# Reshaping a nanobody against a Halomonas oxidoreductase domain

Our starting design was a nanobody of 125 residues, modelled against an oxidoreductase molybdopterin-binding domain-containing protein from Halomonas. Numbering runs sequentially along each chain rather than following an antibody scheme.

Target: MRLASLIIPLALWAGIACADQHEVLTLSHAGESRTLGLEEIERTEMHELELQHPEGPSGRFAGVWLNDFLAAHRLDEARRVRFIAHDDYTTFLTPAERRQKDYLLLTRLDGEPIPRRELGPLMLVVPDDLDAVQSGIEPMTRWIWAIREISAR

Starting design: QVQLQESGGGLVQAGGSLRLSCAASGHKISRYTVGWFRQAPGKEREFVGAISAIGGSTSYADSVKDRFTISRDNAKNTVYLEMNNLKPEDTAVYYCAASNIIYTTLTSPEGAKYWGQGTQVTVSS

The binder's CDR3 lay along a target strand, where Asn100 and Ile102 made backbone hydrogen bonds with Glu48. In CDR1, Arg31 formed salt bridges with the target's Asp68 and Asp102, while Ile54 in CDR2 touched the target's Leu130. The target's Glu45 was held by the binder's Tyr32, Lys113 and Tyr114.

Every structure and binding change described here was computed, and none was measured in the lab. A script chose the substitutions, and each trial was compared with the parent sequence, the best design up to that point.

## 1. Position 32

Our model suggested that changing tyrosine 32 to glutamine severely hindered recognition of the target. In CDR1, the tyrosine had hydrogen-bonded to the target's Glu45 and rested against His47; the variant could not be placed reliably. Glutamine can donate a hydrogen bond, but presumably lacked the necessary reach and flat surface.

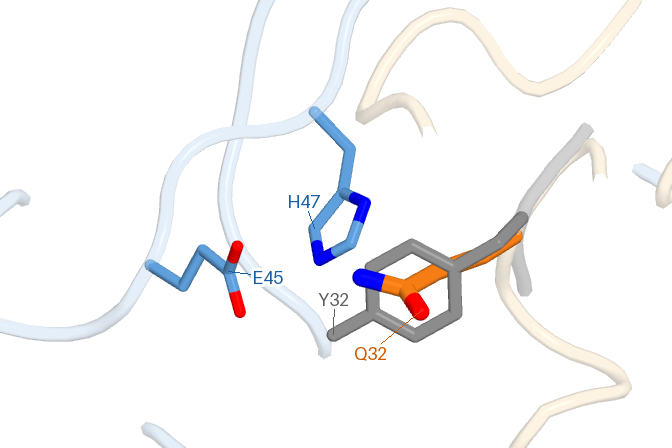
Tyrosine 32 to glutamine near target Glu45 and His47, with the old side chain gray, the new one orange and target residues blue. In every panel, a dashed line is a polar contact in that particular model; the text follows the consensus of the predictions, so the two can differ.

## 2. Positions 32 and 110

For tyrosine 32 to leucine with glutamate 110 to aspartate, the predicted outcome against the parent sequence was a heavy loss. Again, no dependable pose emerged. Glu110 in CDR3 had no stable target contact, so suspicion fell on leucine, which cannot hydrogen-bond to the target's Glu45 through its side chain.

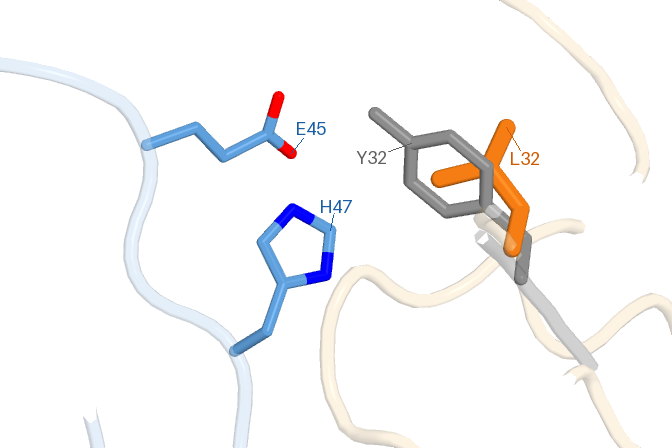
Tyrosine 32 to leucine, with target Glu45 and His47.

## 3. Position 102

Once isoleucine 102 was changed to leucine, the predicted interaction strengthened. This CDR3 residue kept its backbone bond to the target's Glu48 and its contact with Leu49, and now also leaned against Glu48. The binder's Tyr103 gained a hydrogen bond to that glutamate. Moving the side chain's branch away from the backbone may have improved the fit along the strand. Leu102 was carried forward.

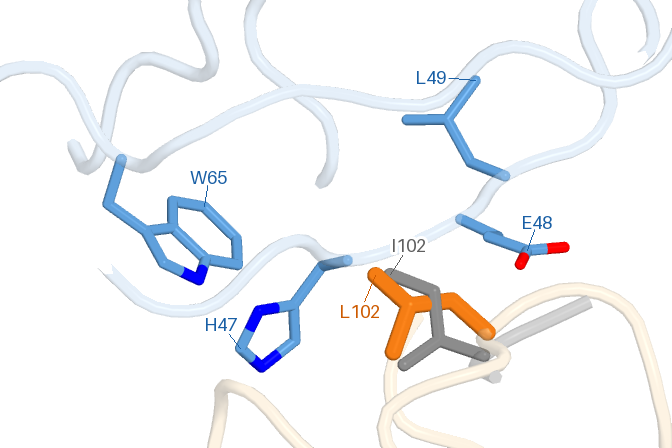
Isoleucine 102 to leucine, with target His47, Glu48, Leu49 and Trp65.

## 4. Positions 54 and 103

After isoleucine 54 to threonine and tyrosine 103 to threonine, the modelled interface was plausibly more stable. Thr54 touched the target's Pro127 and Leu130, as isoleucine had. Thr103 gave up tyrosine's contacts with target Glu48 and Arg60, stayed against Leu49 and Glu50, and hydrogen-bonded to the Glu50 backbone.

The binder's Leu102 exchanged its packing against Glu48 for the target's Trp65 and Pro127, which seemed better partners for a hydrophobic side chain. Neither substitution could be credited alone, and both joined the parent sequence.

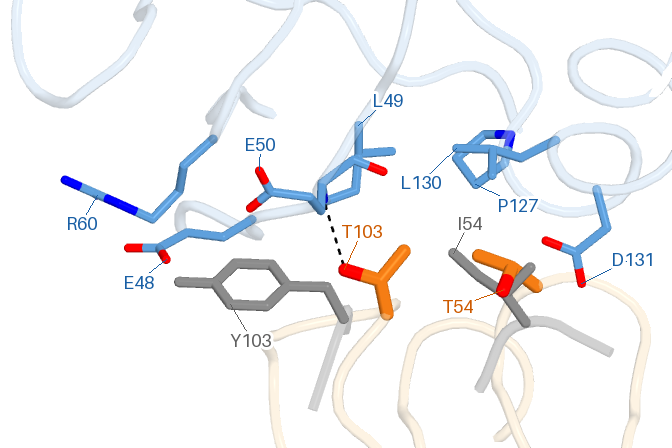
Tyrosine 103 and isoleucine 54 to threonine, with target Glu48, Leu49, Glu50, Arg60, Pro127, Leu130 and Asp131.

## 5. Positions 32 and 114

Tyrosine 32 to glutamate with tyrosine 114 to arginine rendered the binder far less potent in the prediction. Arg114 in CDR3 replaced a hydrogen bond to the target's Glu45 with a salt bridge, but Glu32 lost hold of the target, perhaps repelled by that same glutamate. The binder's Arg31 also lost its backbone bond to target His47, although Lys28 gained a salt bridge to target Asp102.

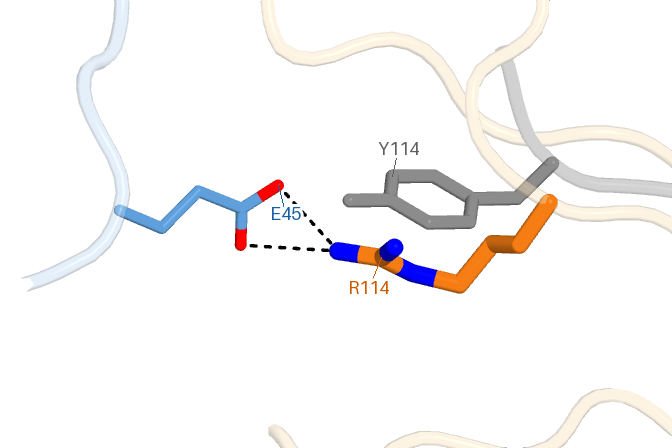
Tyrosine 114 to arginine, with target Glu45.

## 6. Positions 32 and 114

Our model suggested that tyrosine 32 to phenylalanine with tyrosine 114 to methionine hindered recognition. Phe32 still lay against the target's His47 but had no hydroxyl for Glu45, and Met114 made no lasting contact. The binder's Thr54 also left target Leu130. Stripping Glu45 of its tyrosine partners was a likely cause, though their contributions could not be separated.

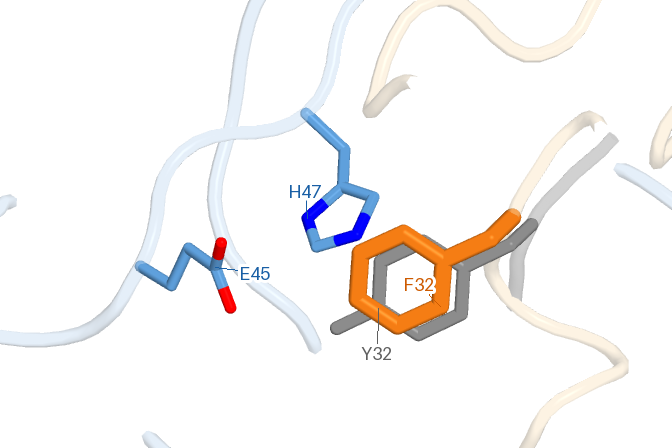
Tyrosine 32 to phenylalanine, with target Glu45 and His47.

## 7. Positions 31 and 103

For arginine 31 to lysine with threonine 103 to glutamate, the computed outcome was a large loss. Lys31 kept the salt bridge to the target's Asp68 but not to Asp102; arginine's broad charged tip may span those acids better. Glu103 paired with the target's Arg60, yet brought negative charge close to Glu50. New bonds from the binder's Lys28, Ser30 and Gly55 evidently did not compensate.

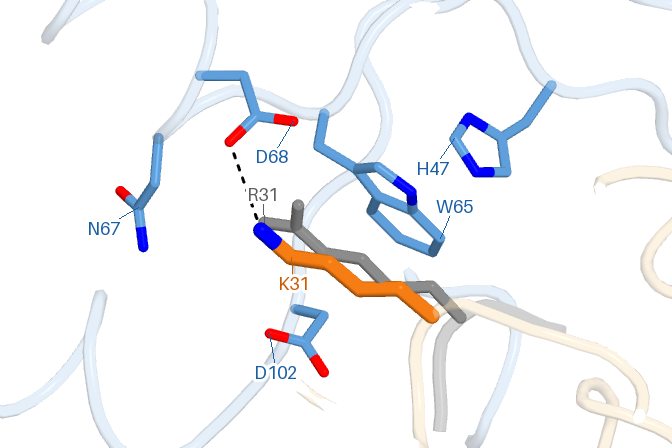
Arginine 31 to lysine, with target His47, Trp65, Asn67, Asp68 and Asp102.

## 8. Positions 32, 100 and 103

Once tyrosine 32 to phenylalanine, asparagine 100 to phenylalanine and threonine 103 to valine were introduced, the predicted interaction weakened sharply. The binder adopted another pose, with Phe100 against the target's Pro139, Met140 and Thr141, Phe32 grazing Tyr89, and Val103 free. The replaced residues had hydrogen-bonded to target Glu45 and the backbones of Met46 and Glu50. Those polar groups probably helped specify where the binder sat.

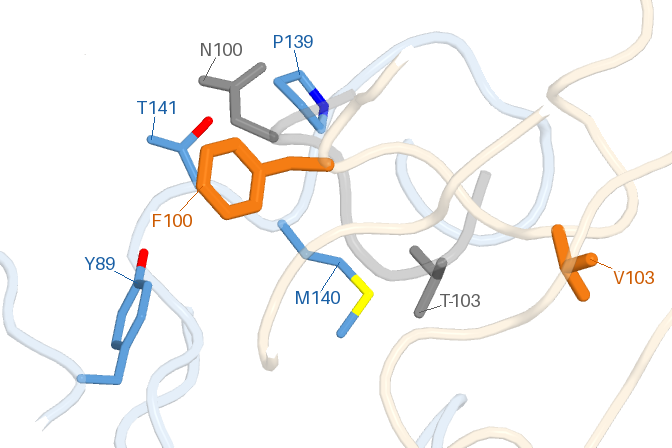
Asparagine 100 to phenylalanine and threonine 103 to valine, with the old binder laid onto the new pose beside target Tyr89, Pro139, Met140 and Thr141.

## 9. Position 55

After glycine 55 to alanine, the modelled interface was plausibly as stable as before. In CDR2, glycine had just brushed the target's Asp128, and alanine brushed Asp131 as well. A methyl group at the rim apparently offered little, and the parent sequence kept glycine.

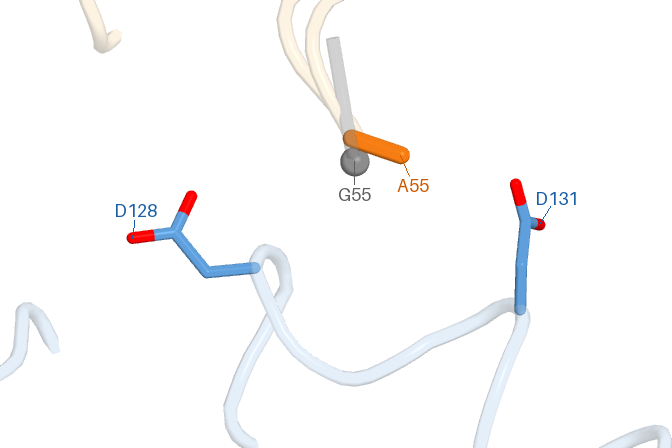
Glycine 55 to alanine, with target Asp128 and Asp131.

## 10. Positions 28, 32 and 101

Lysine 28 to threonine, tyrosine 32 to phenylalanine and isoleucine 101 to lysine rendered the binder much less potent by prediction. Thr28 lost a faint contact with the target's Asp102. Lys101 lay against target Glu48, as isoleucine had, without forming a salt bridge. Phe32 touched target Glu45 and His47 but could not supply the hydrogen bond, a possible cause shared with earlier trials. The binder's threonines 54 and 103 also lost some packing.

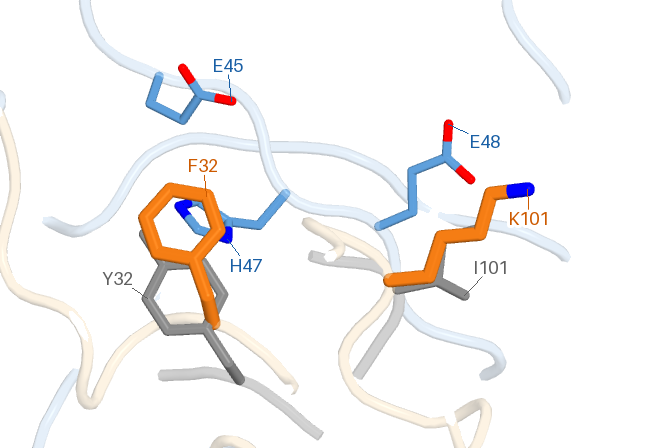
Tyrosine 32 to phenylalanine and isoleucine 101 to lysine, with target Glu45, His47 and Glu48.

## 11. Positions 31 and 100

Our model suggested that arginine 31 to isoleucine with asparagine 100 to aspartate greatly hindered recognition. The binder's position became uncertain, so any explanation rests on chemistry. Isoleucine cannot pair with the target's Asp68 and Asp102, while aspartate lacks asparagine's hydrogen-bond donor and adds negative charge near an acidic surface.

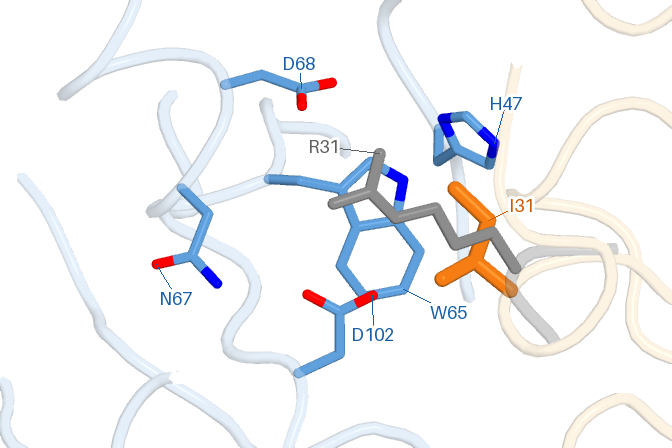
Arginine 31 to isoleucine, with the variant laid onto the earlier pose beside target His47, Trp65, Asn67, Asp68 and Asp102.

## 12. Positions 32, 103 and 114

For tyrosine 32 to phenylalanine, threonine 103 to isoleucine and tyrosine 114 to leucine, the predicted outcome was a steep loss. No trustworthy arrangement was found. Each substitution removed a hydroxyl, and hydrophobic replacements presumably could not satisfy the target's Glu45 or the backbone of Glu50.

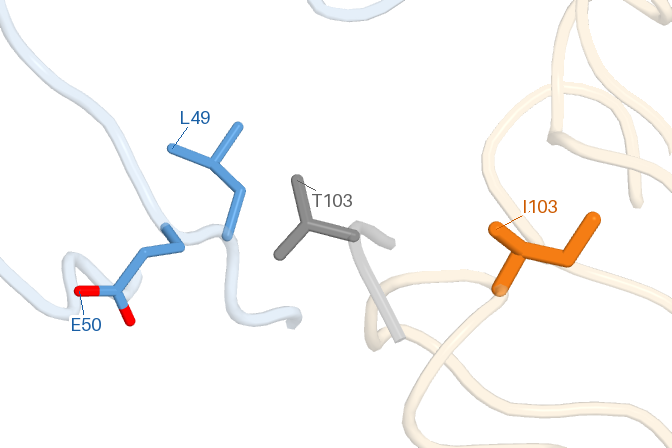
Threonine 103 to isoleucine, with the variant laid onto the earlier pose beside target Leu49 and Glu50.

## 13. Positions 31 and 102

Once arginine 31 to leucine and leucine 102 to alanine were introduced, the computed interaction weakened greatly. Leu31 still touched the target's Trp65, but the salt bridges and the backbone bond to His47 disappeared. Ala102 kept its backbone bond to target Glu48, yet was too short to reach His47, Leu49, Trp65 and Pro127. Either the missing charge or the missing bulk could have been responsible.

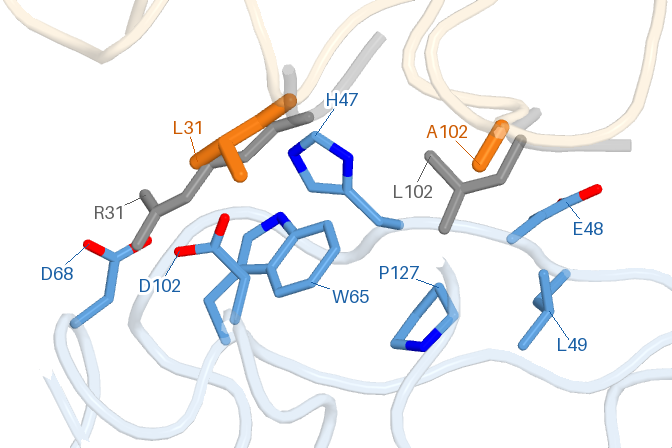
Leucine 102 to alanine and arginine 31 to leucine, with target His47, Glu48, Leu49, Trp65, Asp68, Asp102 and Pro127.

## 14. Position 33

After threonine 33 to serine, the predicted interface was about as stable as before. Neither residue engaged the target consistently from this CDR1 position. The binder's Tyr32 gained packing against target Glu45 while Thr54 lost it against Leu130, and the parent sequence stayed unchanged.

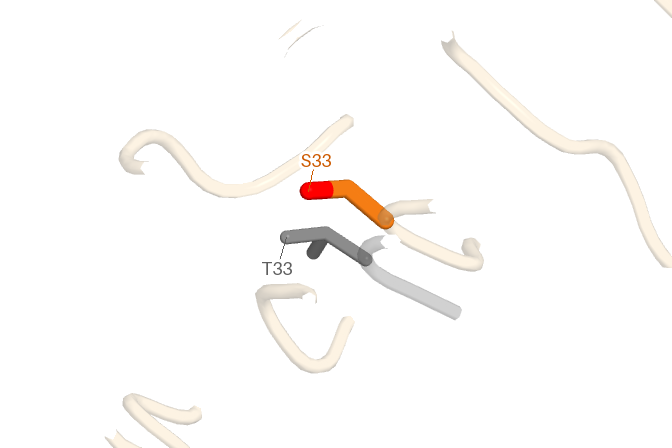
Threonine 33 to serine, with no target residue close enough to draw.

## 15. Positions 53, 101 and 103

Alanine 53 to tryptophan, isoleucine 101 to phenylalanine and threonine 103 to tyrosine rendered the binder far less potent in the model. Trp53 in CDR2 reached the target's Pro127 and Asp128, Phe101 remained against Glu48, and Tyr103 spread from Glu48 to Arg60 without bonding to the Glu50 backbone. The binder's Leu102 and Thr54 lost target Pro127 and Leu130, respectively. The larger rings may have displaced better contacts.

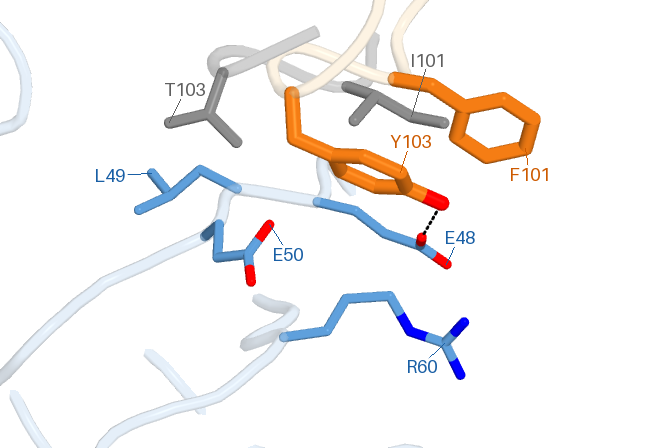
Threonine 103 to tyrosine and isoleucine 101 to phenylalanine, with target Glu48, Leu49, Glu50 and Arg60.

## 16. Positions 33, 52 and 114

Our model suggested that threonine 33 to serine, serine 52 to threonine and tyrosine 114 to arginine enhanced recognition. The contacts did not explain this: none of the new residues steadily touched the target. The binder's Tyr32 gained packing against target Glu45, but Tyr114's hydrogen bond and Lys113's salt bridge to it were gone, and Thr103 lost packing against target Glu50.

All three substitutions were carried forward. Since Arg114 was acceptable here, Glu32 became the likelier culprit in trial 5.

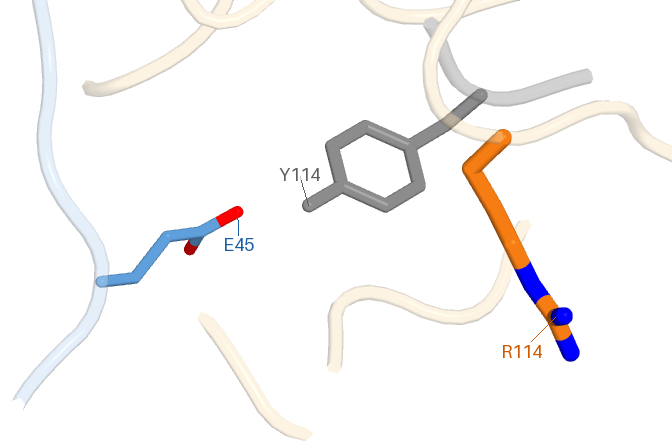
Tyrosine 114 to arginine, with target Glu45.

## 17. Position 101

For isoleucine 101 to leucine, the predicted outcome was a wash. Both isomers rested against the target's Glu48, and an added contact from the binder's Leu102 to that residue made no evident difference. The parent sequence retained isoleucine.

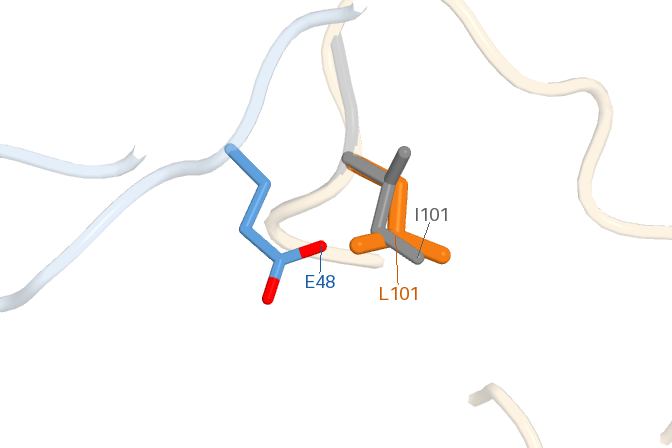
Isoleucine 101 to leucine, with target Glu48.

## 18. Position 103

Once threonine 103 was changed to tyrosine, the predicted interaction weakened. Tyrosine covered the target's Glu48, Leu49, Glu50 and Arg60, but forfeited the hydrogen bond to the Glu50 backbone. The binder's Arg114 gained a salt bridge to target Glu45, while Thr54 left Leu130. This lone substitution suggested that a short, well-placed hydroxyl was worth more here than a broad ring.

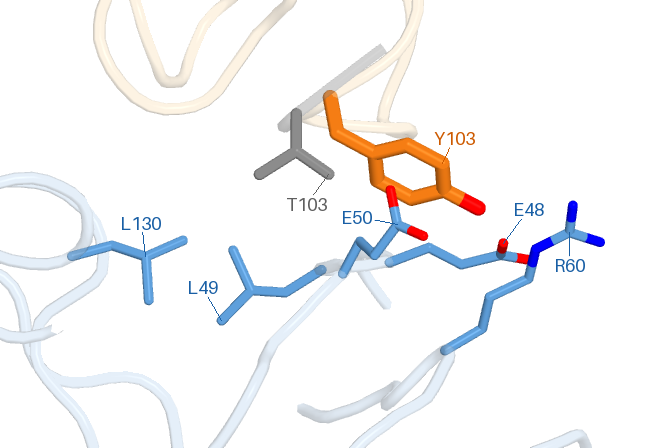
Threonine 103 to tyrosine, with target Glu48, Leu49, Glu50, Arg60 and Leu130.

## What the predictions favored

The best design came from trial 16 and carried Ser33, Thr52, Thr54, Leu102, Thr103 and Arg114. It was predicted to bind far better than the starting design, with a confidently modelled interface.

Final design: QVQLQESGGGLVQAGGSLRLSCAASGHKISRYSVGWFRQAPGKEREFVGAITATGGSTSYADSVKDRFTISRDNAKNTVYLEMNNLKPEDTAVYYCAASNILTTTLTSPEGAKRWGQGTQVTVSS

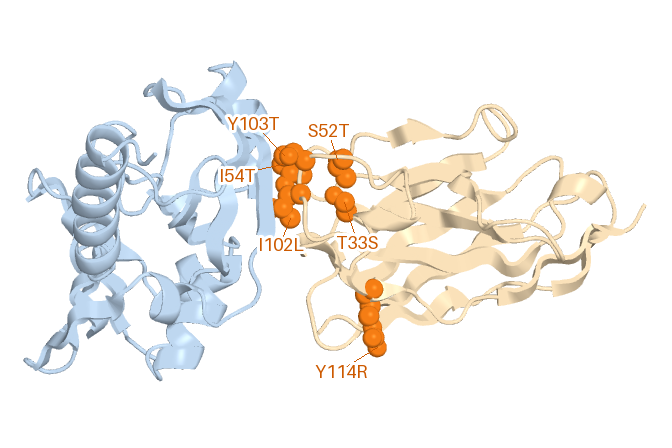
The final complex, with the target pale blue, the binder pale orange and side chains that differ from the start as orange spheres.

The predictions favored a CDR3 bonded to the target's backbone from Met46 to Glu50. That meant a neutral amide at binder position 100, leucine at 102 reaching target Leu49, Trp65 and Pro127, and threonine at 103. In CDR1 they favored Arg31 bridging the target's Asp68 and Asp102, and Tyr32 offering a ring to His47 and a hydroxyl to Glu45. Support for Arg31 and Asn100 came only from combined substitutions. Binder positions 33, 55 and 101 tolerated conservative changes, and 114 did not need tyrosine.

The changes to avoid, on these predictions, were replacing Tyr32, removing Arg31's charge, shrinking Leu102, putting acids near the target's glutamates, and trading the strand's hydrogen-bonding partners for hydrophobic bulk.